# Designing a minibinder for an antitoxin Xre/MbcA/ParS toxin-binding domain-containing protein

Target, from Algiphilus sp.: MRTQYDVKLIAAILGLHHGREGYSKIWLSERMRQGLPGVSLVRVHQNVLGGNKEHLRPVASRSTLIRARRGSGPLSPSTSEKVVRLAQVWIQAQGVYKDDSKARRFLAEPHMMLRGLPPLTVAVTNRAGLEAVEQLIGRLRFGSAP

Starting binder: DTFLERQLRLIKGNIETYSEKEAARKAAEEAGDEEAAEEAKEEMESIRDFLKEDRSALLEYLKSQ

Structure prediction before any mutation:
């Protein structure tokens, strides 16, 4: 049942509201197809990326962030997918590290196992990139890295 | 981490960030940097909205327990 739990965490990070009707992968998929609200982008920028504008570039342009902050929406389906991938990897990084500063640093700093690219950049690019970062995080979870 | 622990950490972090942005807004105003001051104000408004939404979501979660 971790799939249901993970979607609930993703929805909370993204500010998505449904009540008790069902945090399911299908529900999330339909929301992504429709385009997430702009607030989801503002939330990941602020709460996952710590407000760092440079780290946002793999996800969305500054002009897109500015419009989202001012209530414009919805996000494109492509941007919505990147936002969800960022939330997914964030939840997993939080599960490995004790505090958000360490999780954020892991996502933002170049990693040798990812050919010198930051996990953040790799994870949001496409599904294969997300899977590679998830695999790396899984190794850290079982191996316990400082 | 439980859902409650993650939500409390999120709320705490946003309270701290609100204070940082308030200081940044004041510094920008003193420097005459209207663009930076306006950006800080918009960021503060967003964080305030997040705190309101997250408080409501936390209360709903606690009622469902």
């Amino acid at each position: 049942m971790r799939t249901q739990y993970d979607v609930k965490l993703i929805a909370a990070i993204l500010g998505l509201h449904h009540g008790r009707e069902g945090y399911s992968k299908i529900w999330l998929s339909e929301r992504m197809r429709q385009g997430l609200p702009g607030v989801s982008l503002v939330r990941v920028h602020q709460n996952v990326l710590g407000g760092n504008k440079e780290h946002l570039r793999p996800v969305a342009s500054r002009s897109t962030l500015i419009r989202a902050r001012r209530g414009s929406g919805p996000l494109s389906p492509s941007t919505s997918e990147k936002v969800v991938r960022l939330a997914q990897v964030w939840i997993q990084a939080q599960g490995v590290y004790k505090d958000d500063s360490k999780a954020r640093r892991f996502l933002a700093e170049p990693h040798m196992m990812l050919r010198g690219l930051p996990p953040l950049t790799v994870a949001v690019t496409n599904r294969a990139g997300l899977e590679a970062v998830e695999q790396l995080i899984g190794r850290l979870r079982f191996g316990s890295a400082p | 981490d439980t859902f409650l622990e993650r939500q409390l950490r999120l709320i705490k972090g946003n309270i701290e960030t609100y204070s940082e942005k308030e200081a940044a807004r004041k510094a920008a105003e003193e420097a005459g940097d209207e663009e930076a001051a306006e950006e800080a104000k918009e960021e503060m408004e967003s964080i305030r909205d997040f705190l309101k939404e997250d408080r409501s979501a936390l209360l709903e979660y606690l009622k469902s327990q």

Every structure and binding outcome described here is a computational prediction, not a measurement.

## N14L

N14L gives a far poorer predicted binder. In the starting design, which is the first parent, N14 on binder helix 1 hydrogen-bonds to target N47. Leucine cannot make that bond, a plausible cause, although the variant has no reliable pose to inspect.

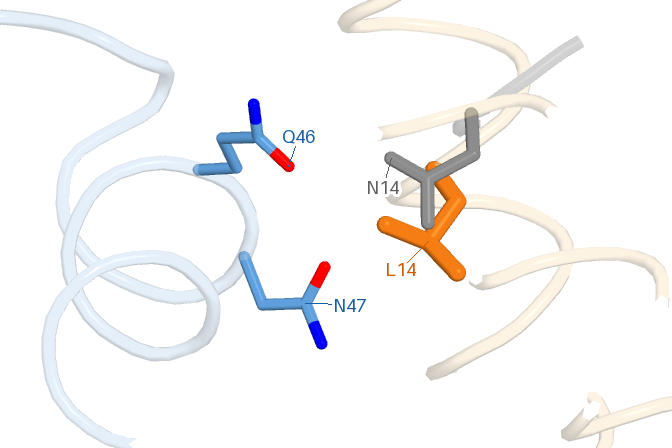
Binder N14L near target Q46 and N47, with the old side chain gray, the new one orange and target residues blue. Throughout, dashed lines are the polar contacts of just the one model drawn; only those that persist from model to model count as bonds in the text.

## R6W, R9M, E42F

Together, R6W, R9M and E42F are predicted to be very damaging. Binder W6 spreads over target L9, W90, I91 and Q94 but loses the arginine's hydrogen bonds. M9 and F42 give up salt bridges to target D100 and R70, and the pose shifts. The added nonpolar surface apparently cannot replace these polar links.

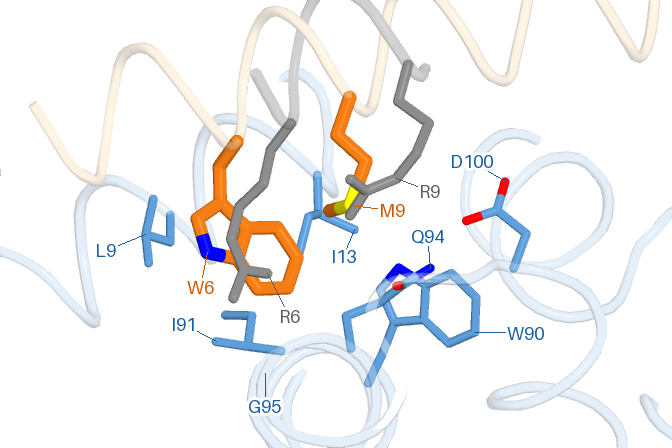
R6W and R9M near target L9, W90, I91, Q94 and D100.

## R9V

R9V alone ranks far worse. Binder R9 lies against target D100 and forms a salt bridge with it, whereas the short, neutral valine hardly reaches it. This suggests that length and positive charge matter here.

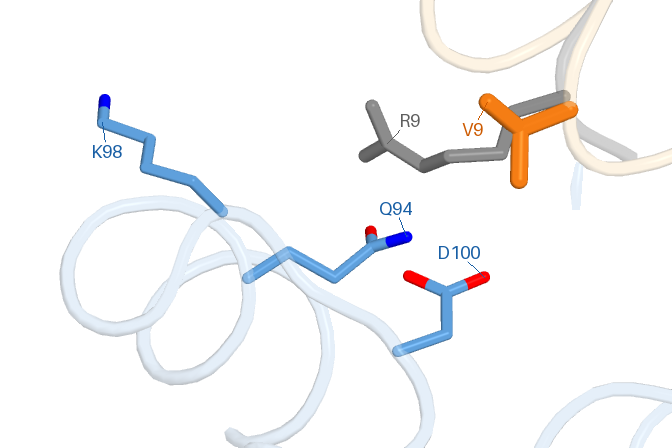
R9V near target Q94, K98 and D100.

## F3Y

F3Y is predicted to be harmless but no help, so the parent stays. On binder helix 1, the ring still rests on target K8 and L9, though no longer on A12.

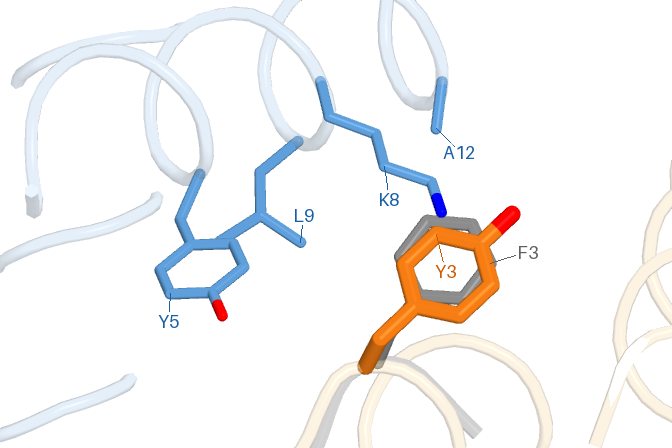
F3Y near target Y5, K8, L9 and A12.

## E53H

E53H yields a better predicted binder and becomes the parent. This helix 2 position trades a salt bridge with target R43 for packing against target loop residues G15 and H17, and binder E60 gains a hydrogen bond to that H17. The trade may be cheap because binder D54 still pairs with R43.

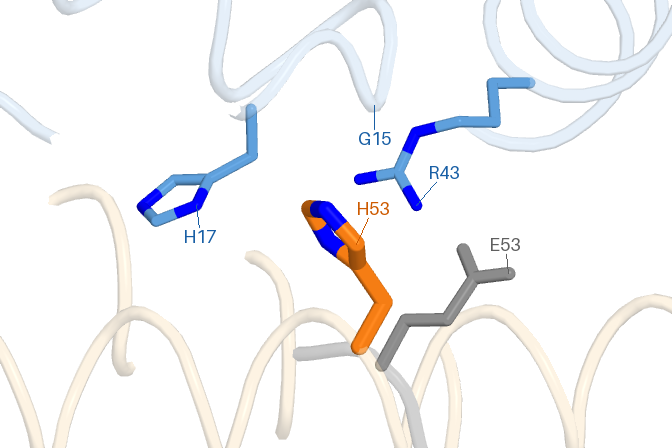
E53H near target G15, H17 and R43.

## D1M, R6L, G13F

The combination of D1M, R6L and G13F is predicted to be advantageous and is carried forward. Binder M1 settles on target L9 and Q94, while L6 exchanges the arginine's hydrogen bonds for nonpolar contact with target L9 and I13. Where glycine made no lasting contact, F13 covers target Q46, N47, G50 and R104.

Binder N14 and T17 also gain hydrogen bonds to target Q46, though the E60 bond disappears. Broader packing probably helps, but no edit can be credited alone.

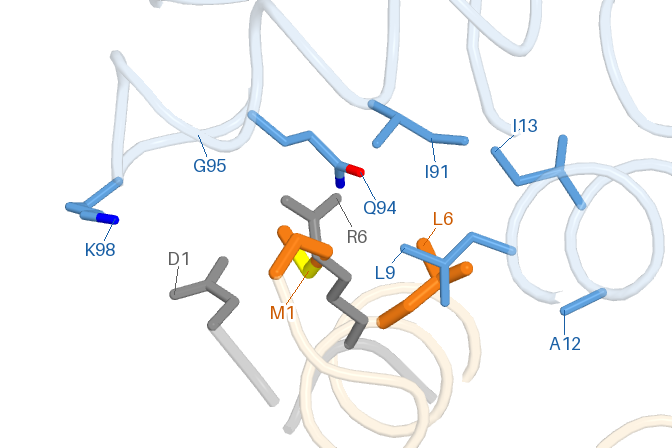
R6L and D1M near target L9, A12, I13 and Q94.

## L6V, R9Q, N14H, I47T

With L6V, R9Q, N14H and I47T, the design is expected to be a much weaker binder. Binder V6 keeps the leucine's partners, and T47 hydrogen-bonds to target Q46 in place of packing. H14 retains target N47 but loses Q46.

In the parent, R9 now also hydrogen-bonds to the target backbone at Q94 and Y97. Q9 keeps only a bond to Q94 and forfeits the D100 salt bridge, a likely contributor to the drop.

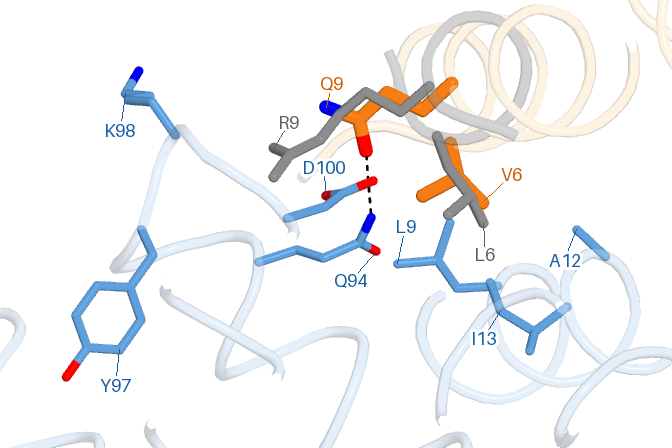
R9Q and L6V near target L9, I13, Q94, Y97 and D100.

## R9A, E39R, E42L, E60R

R9A, E39R, E42L and E60R rank far worse, with no trustworthy pose. The edits remove the parent's salt bridges from R9 to target D100, from E39 to target K53 and R62, and from E42 to target R70. R39 may also be repelled by that basic patch.

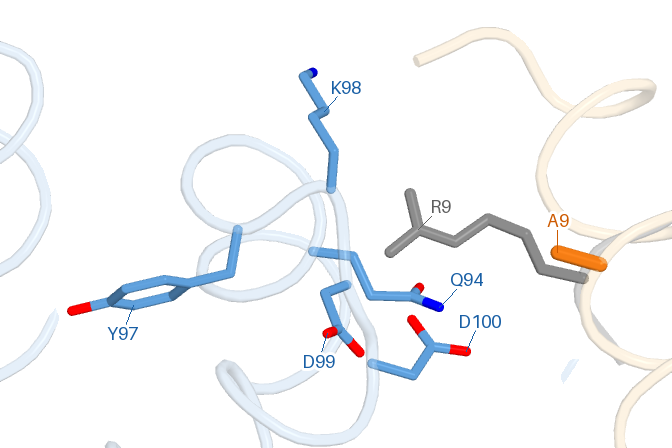
R9A, laid onto the parent's pose, near target Q94, Y97 and D100.

## T2D, T17W, F50I

The variant with T2D, T17W and F50I is a poorer predicted binder. Binder position 2 only grazes the target either way. W17 adds packing on target G50 and G51 but drops the hydrogen bond to Q46. On binder helix 2, F50 spans target V39, V42, R43 and Q46, while I50 reaches only V39 and R43. A weaker hold around Q46 may explain the decline.

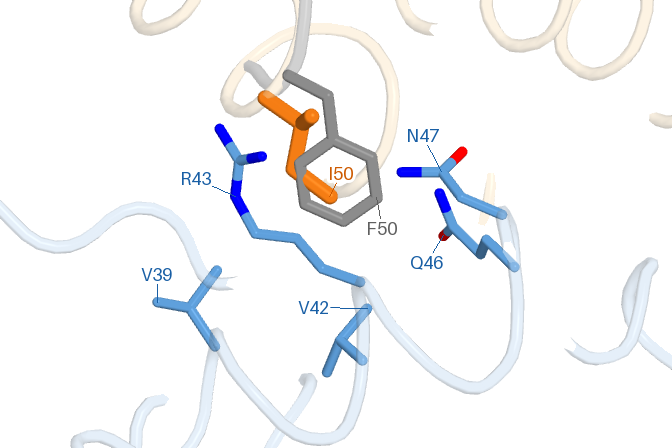
F50I near target V39, V42, R43 and Q46.

## L6Q, R9K, F13G, F50N

L6Q, R9K, F13G and F50N are predicted to be very harmful as a set. Binder Q6 loses target I13, G13 gives up all the ring's contacts, and N50 holds only target R43. K9 preserves the salt bridge to target D100 but not the backbone hydrogen bonds. Both helices lose packing, so the cause is probably shared.

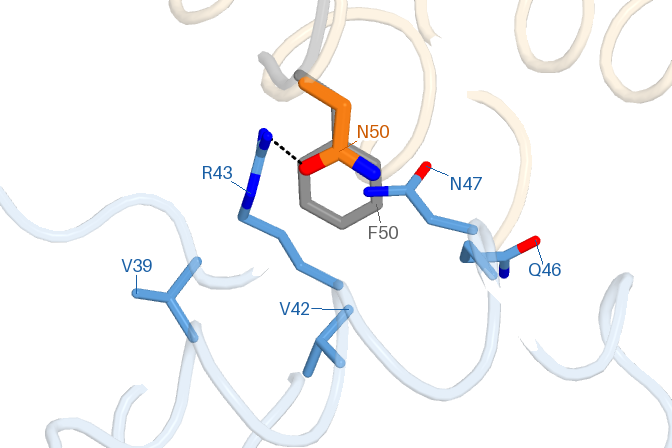
F50N near target V39, V42, R43 and Q46.

## F3Y on the current parent

F3Y ranks about level with the parent and is not kept. Binder Y3 covers target K8, L9 and A12 just as phenylalanine does, so the hydroxyl seems to add nothing.

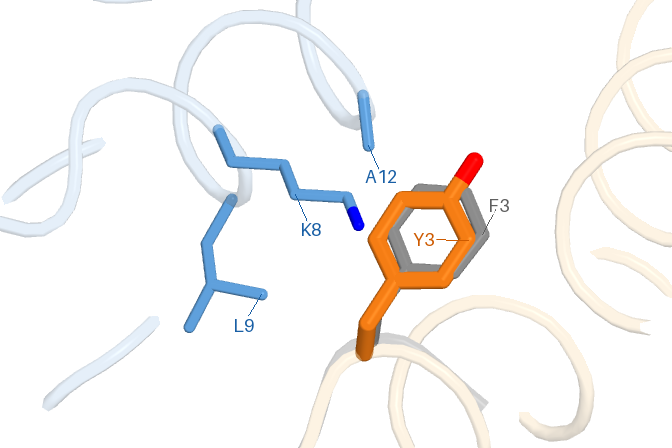
F3Y near target K8, L9 and A12.

## F3V, R9Y, E39I, E42D

A much weaker binder is expected from F3V, R9Y, E39I and E42D. Binder V3 touches only target K8, and Y9 hydrogen-bonds to target D100 without a charge pair. Neither I39 nor D42 keeps a steady contact. Aspartate has the same charge as glutamate but may be too short to reach target R70.

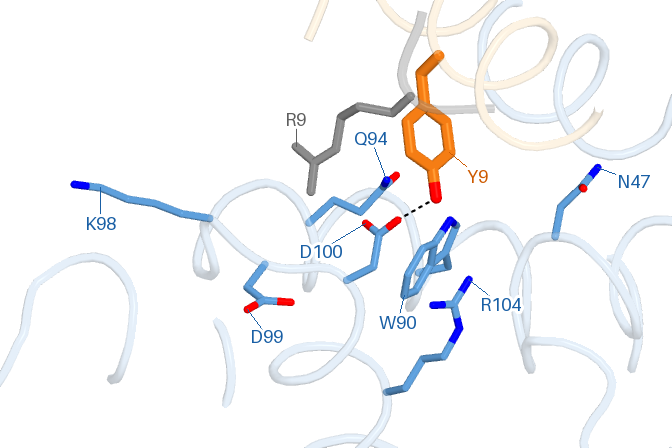
R9Y near target W90, Q94 and D100.

## F13E, I47F, D54T

F13E, I47F and D54T make a far poorer predicted binder, and its placement is uncertain. Judging from the parent, E13 puts a charge where a ring packs, F47 could crowd target Q46, and T54 cannot keep the salt bridge to target R43.

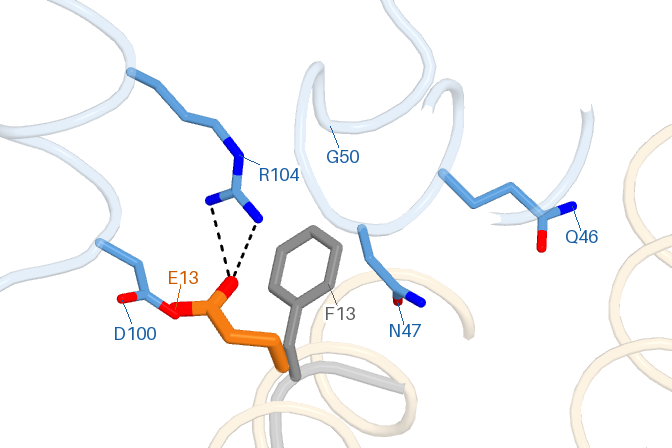
F13E near target Q46, N47, G50, D100 and R104.

## R9K, H53E, D54Y

R9K, H53E and D54Y are predicted to be strongly damaging. Binder E53 regains target R43 but leaves G15 and H17, while Y54 abandons R43 and only brushes target A12 and I13. K9 again pairs with target D100 without bonding to the backbone, hinting that arginine's branched, hydrogen-rich tip offers more than charge.

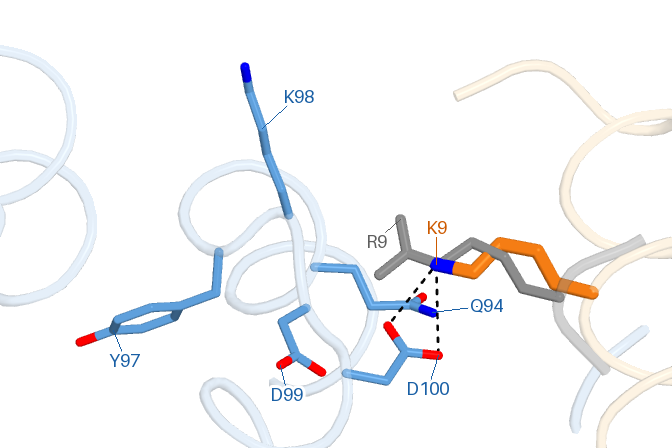
R9K near target Q94, Y97 and D100.

## L4V, T17S, A57E, K63A

The design carrying L4V, T17S, A57E and K63A ranks better and takes over as parent. Binder positions 4 and 63 have no steady target contact before or after, and S17 keeps the hydrogen bond to target Q46. E57 newly packs against and hydrogen-bonds to target H17, and binder Y61 comes to rest on target K8. This longer grip by helix 2 is a plausible reason, though no edit is isolated.

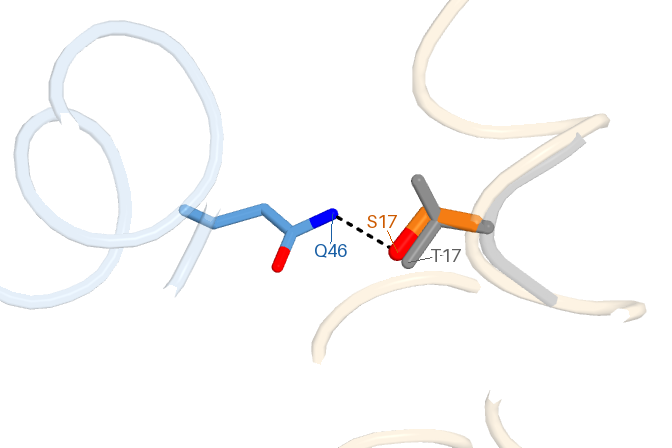
T17S near target Q46.

## F50D

F50D is expected to weaken binding. Binder D50 forms a salt bridge with target R43 but leaves V39, V42 and Q46. The ring's broad coverage appears to be worth more than another charge pair.

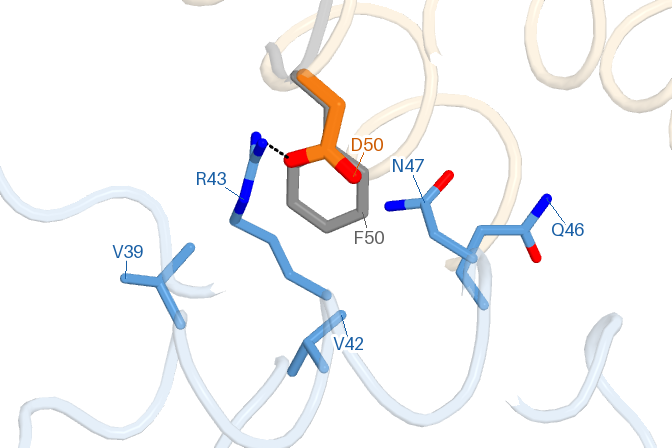
F50D near target V39, V42, R43 and Q46.

## F13E, F50E, E57A

F13E, F50E and E57A together rank worse. Binder E13 pairs with target R104 but sits close to the like-charged D100. E50 contacts target R43 and N47 while losing both valines, and A57 lets go of target H17. Binder R9 also loses its backbone hydrogen bonds, so several losses may add up.

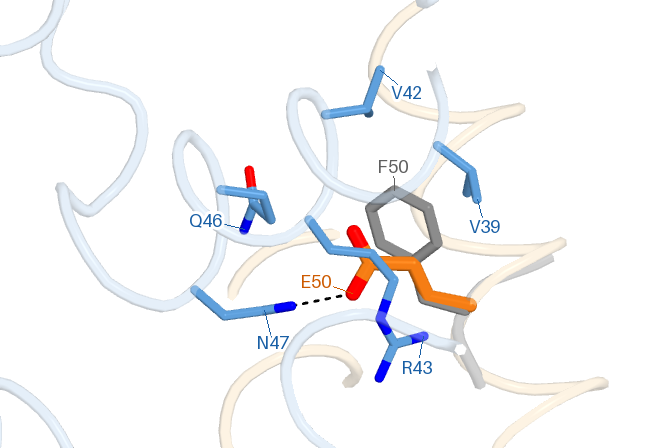
F50E near target V39, V42, R43, Q46 and N47.

## F13H

F13H is predicted to be tolerated, with no gain, and the parent stands. Binder H13 loses target G50 and R104 but still packs on N47 and hydrogen-bonds to Q46, including its backbone. The binder backbone at M1 and F3 also bonds to target Y5. These polar contacts may offset the lost packing.

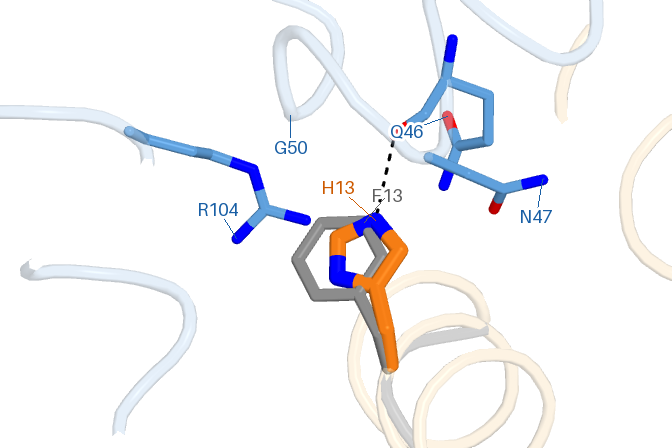
F13H near target Q46, N47, G50 and R104.

## F3I, R9Y, D54T

F3I, R9Y and D54T are predicted to be harmful. Binder I3 loses target A12, and T54 loses target R43. Y9 packs on target W90 and hydrogen-bonds to D100, yet reproduces neither arginine's salt bridge nor its backbone bonds. Binder F13 also slips off target N47 and G50, so the cost cannot be assigned to one edit.

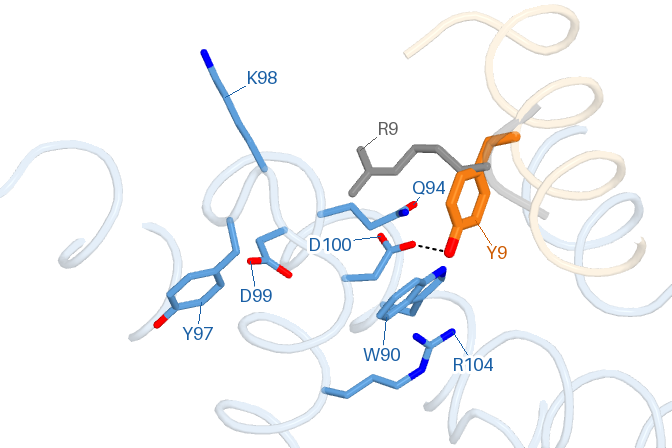
R9Y near target W90, Q94, Y97 and D100.

## Final design

The best design carries D1M, L4V, R6L, G13F, T17S, E53H, A57E and K63A. It is a far better predicted binder than the start, with a confidently modelled interface.

Final sequence: MTFVELQLRLIKFNIESYSEKEAARKAAEEAGDEEAAEEAKEEMESIRDFLKHDRSELLEYLASQ

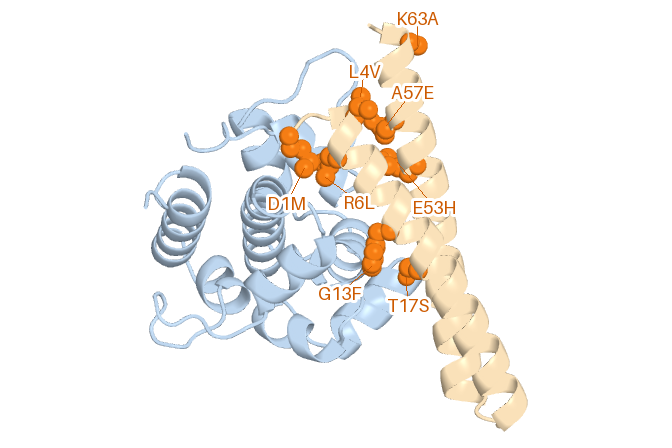
The final complex, with the target pale blue, the binder pale orange and side chains changed from the start as orange spheres.

## What this target wants

On binder helix 1, the predictions favor arginine at 9, reaching target D100 and the backbone of Q94 and Y97. Every variant replacing it ranks lower, although only valine is tested alone. They also favor asparagine at 14, bonding to target Q46 and N47, with a small hydroxyl side chain at 17 nearby. Position 13 takes phenylalanine or histidine, and position 3 phenylalanine or tyrosine. Leucine at 6 fits target L9 and I13.

On helix 2, they favor phenylalanine at 50 over target V39, V42, R43 and Q46, and histidine at 53 beside target G15. Support for the acids comes only from combined edits: E57 meets target H17, while E39, E42 and D54 face target K53/R62, R70 and R43, respectively.

The predictions argue against leucine at 14, replacing R9, stripping those acids, or exchanging the rings at 13 and 50 for acidic side chains, even when a new salt bridge results.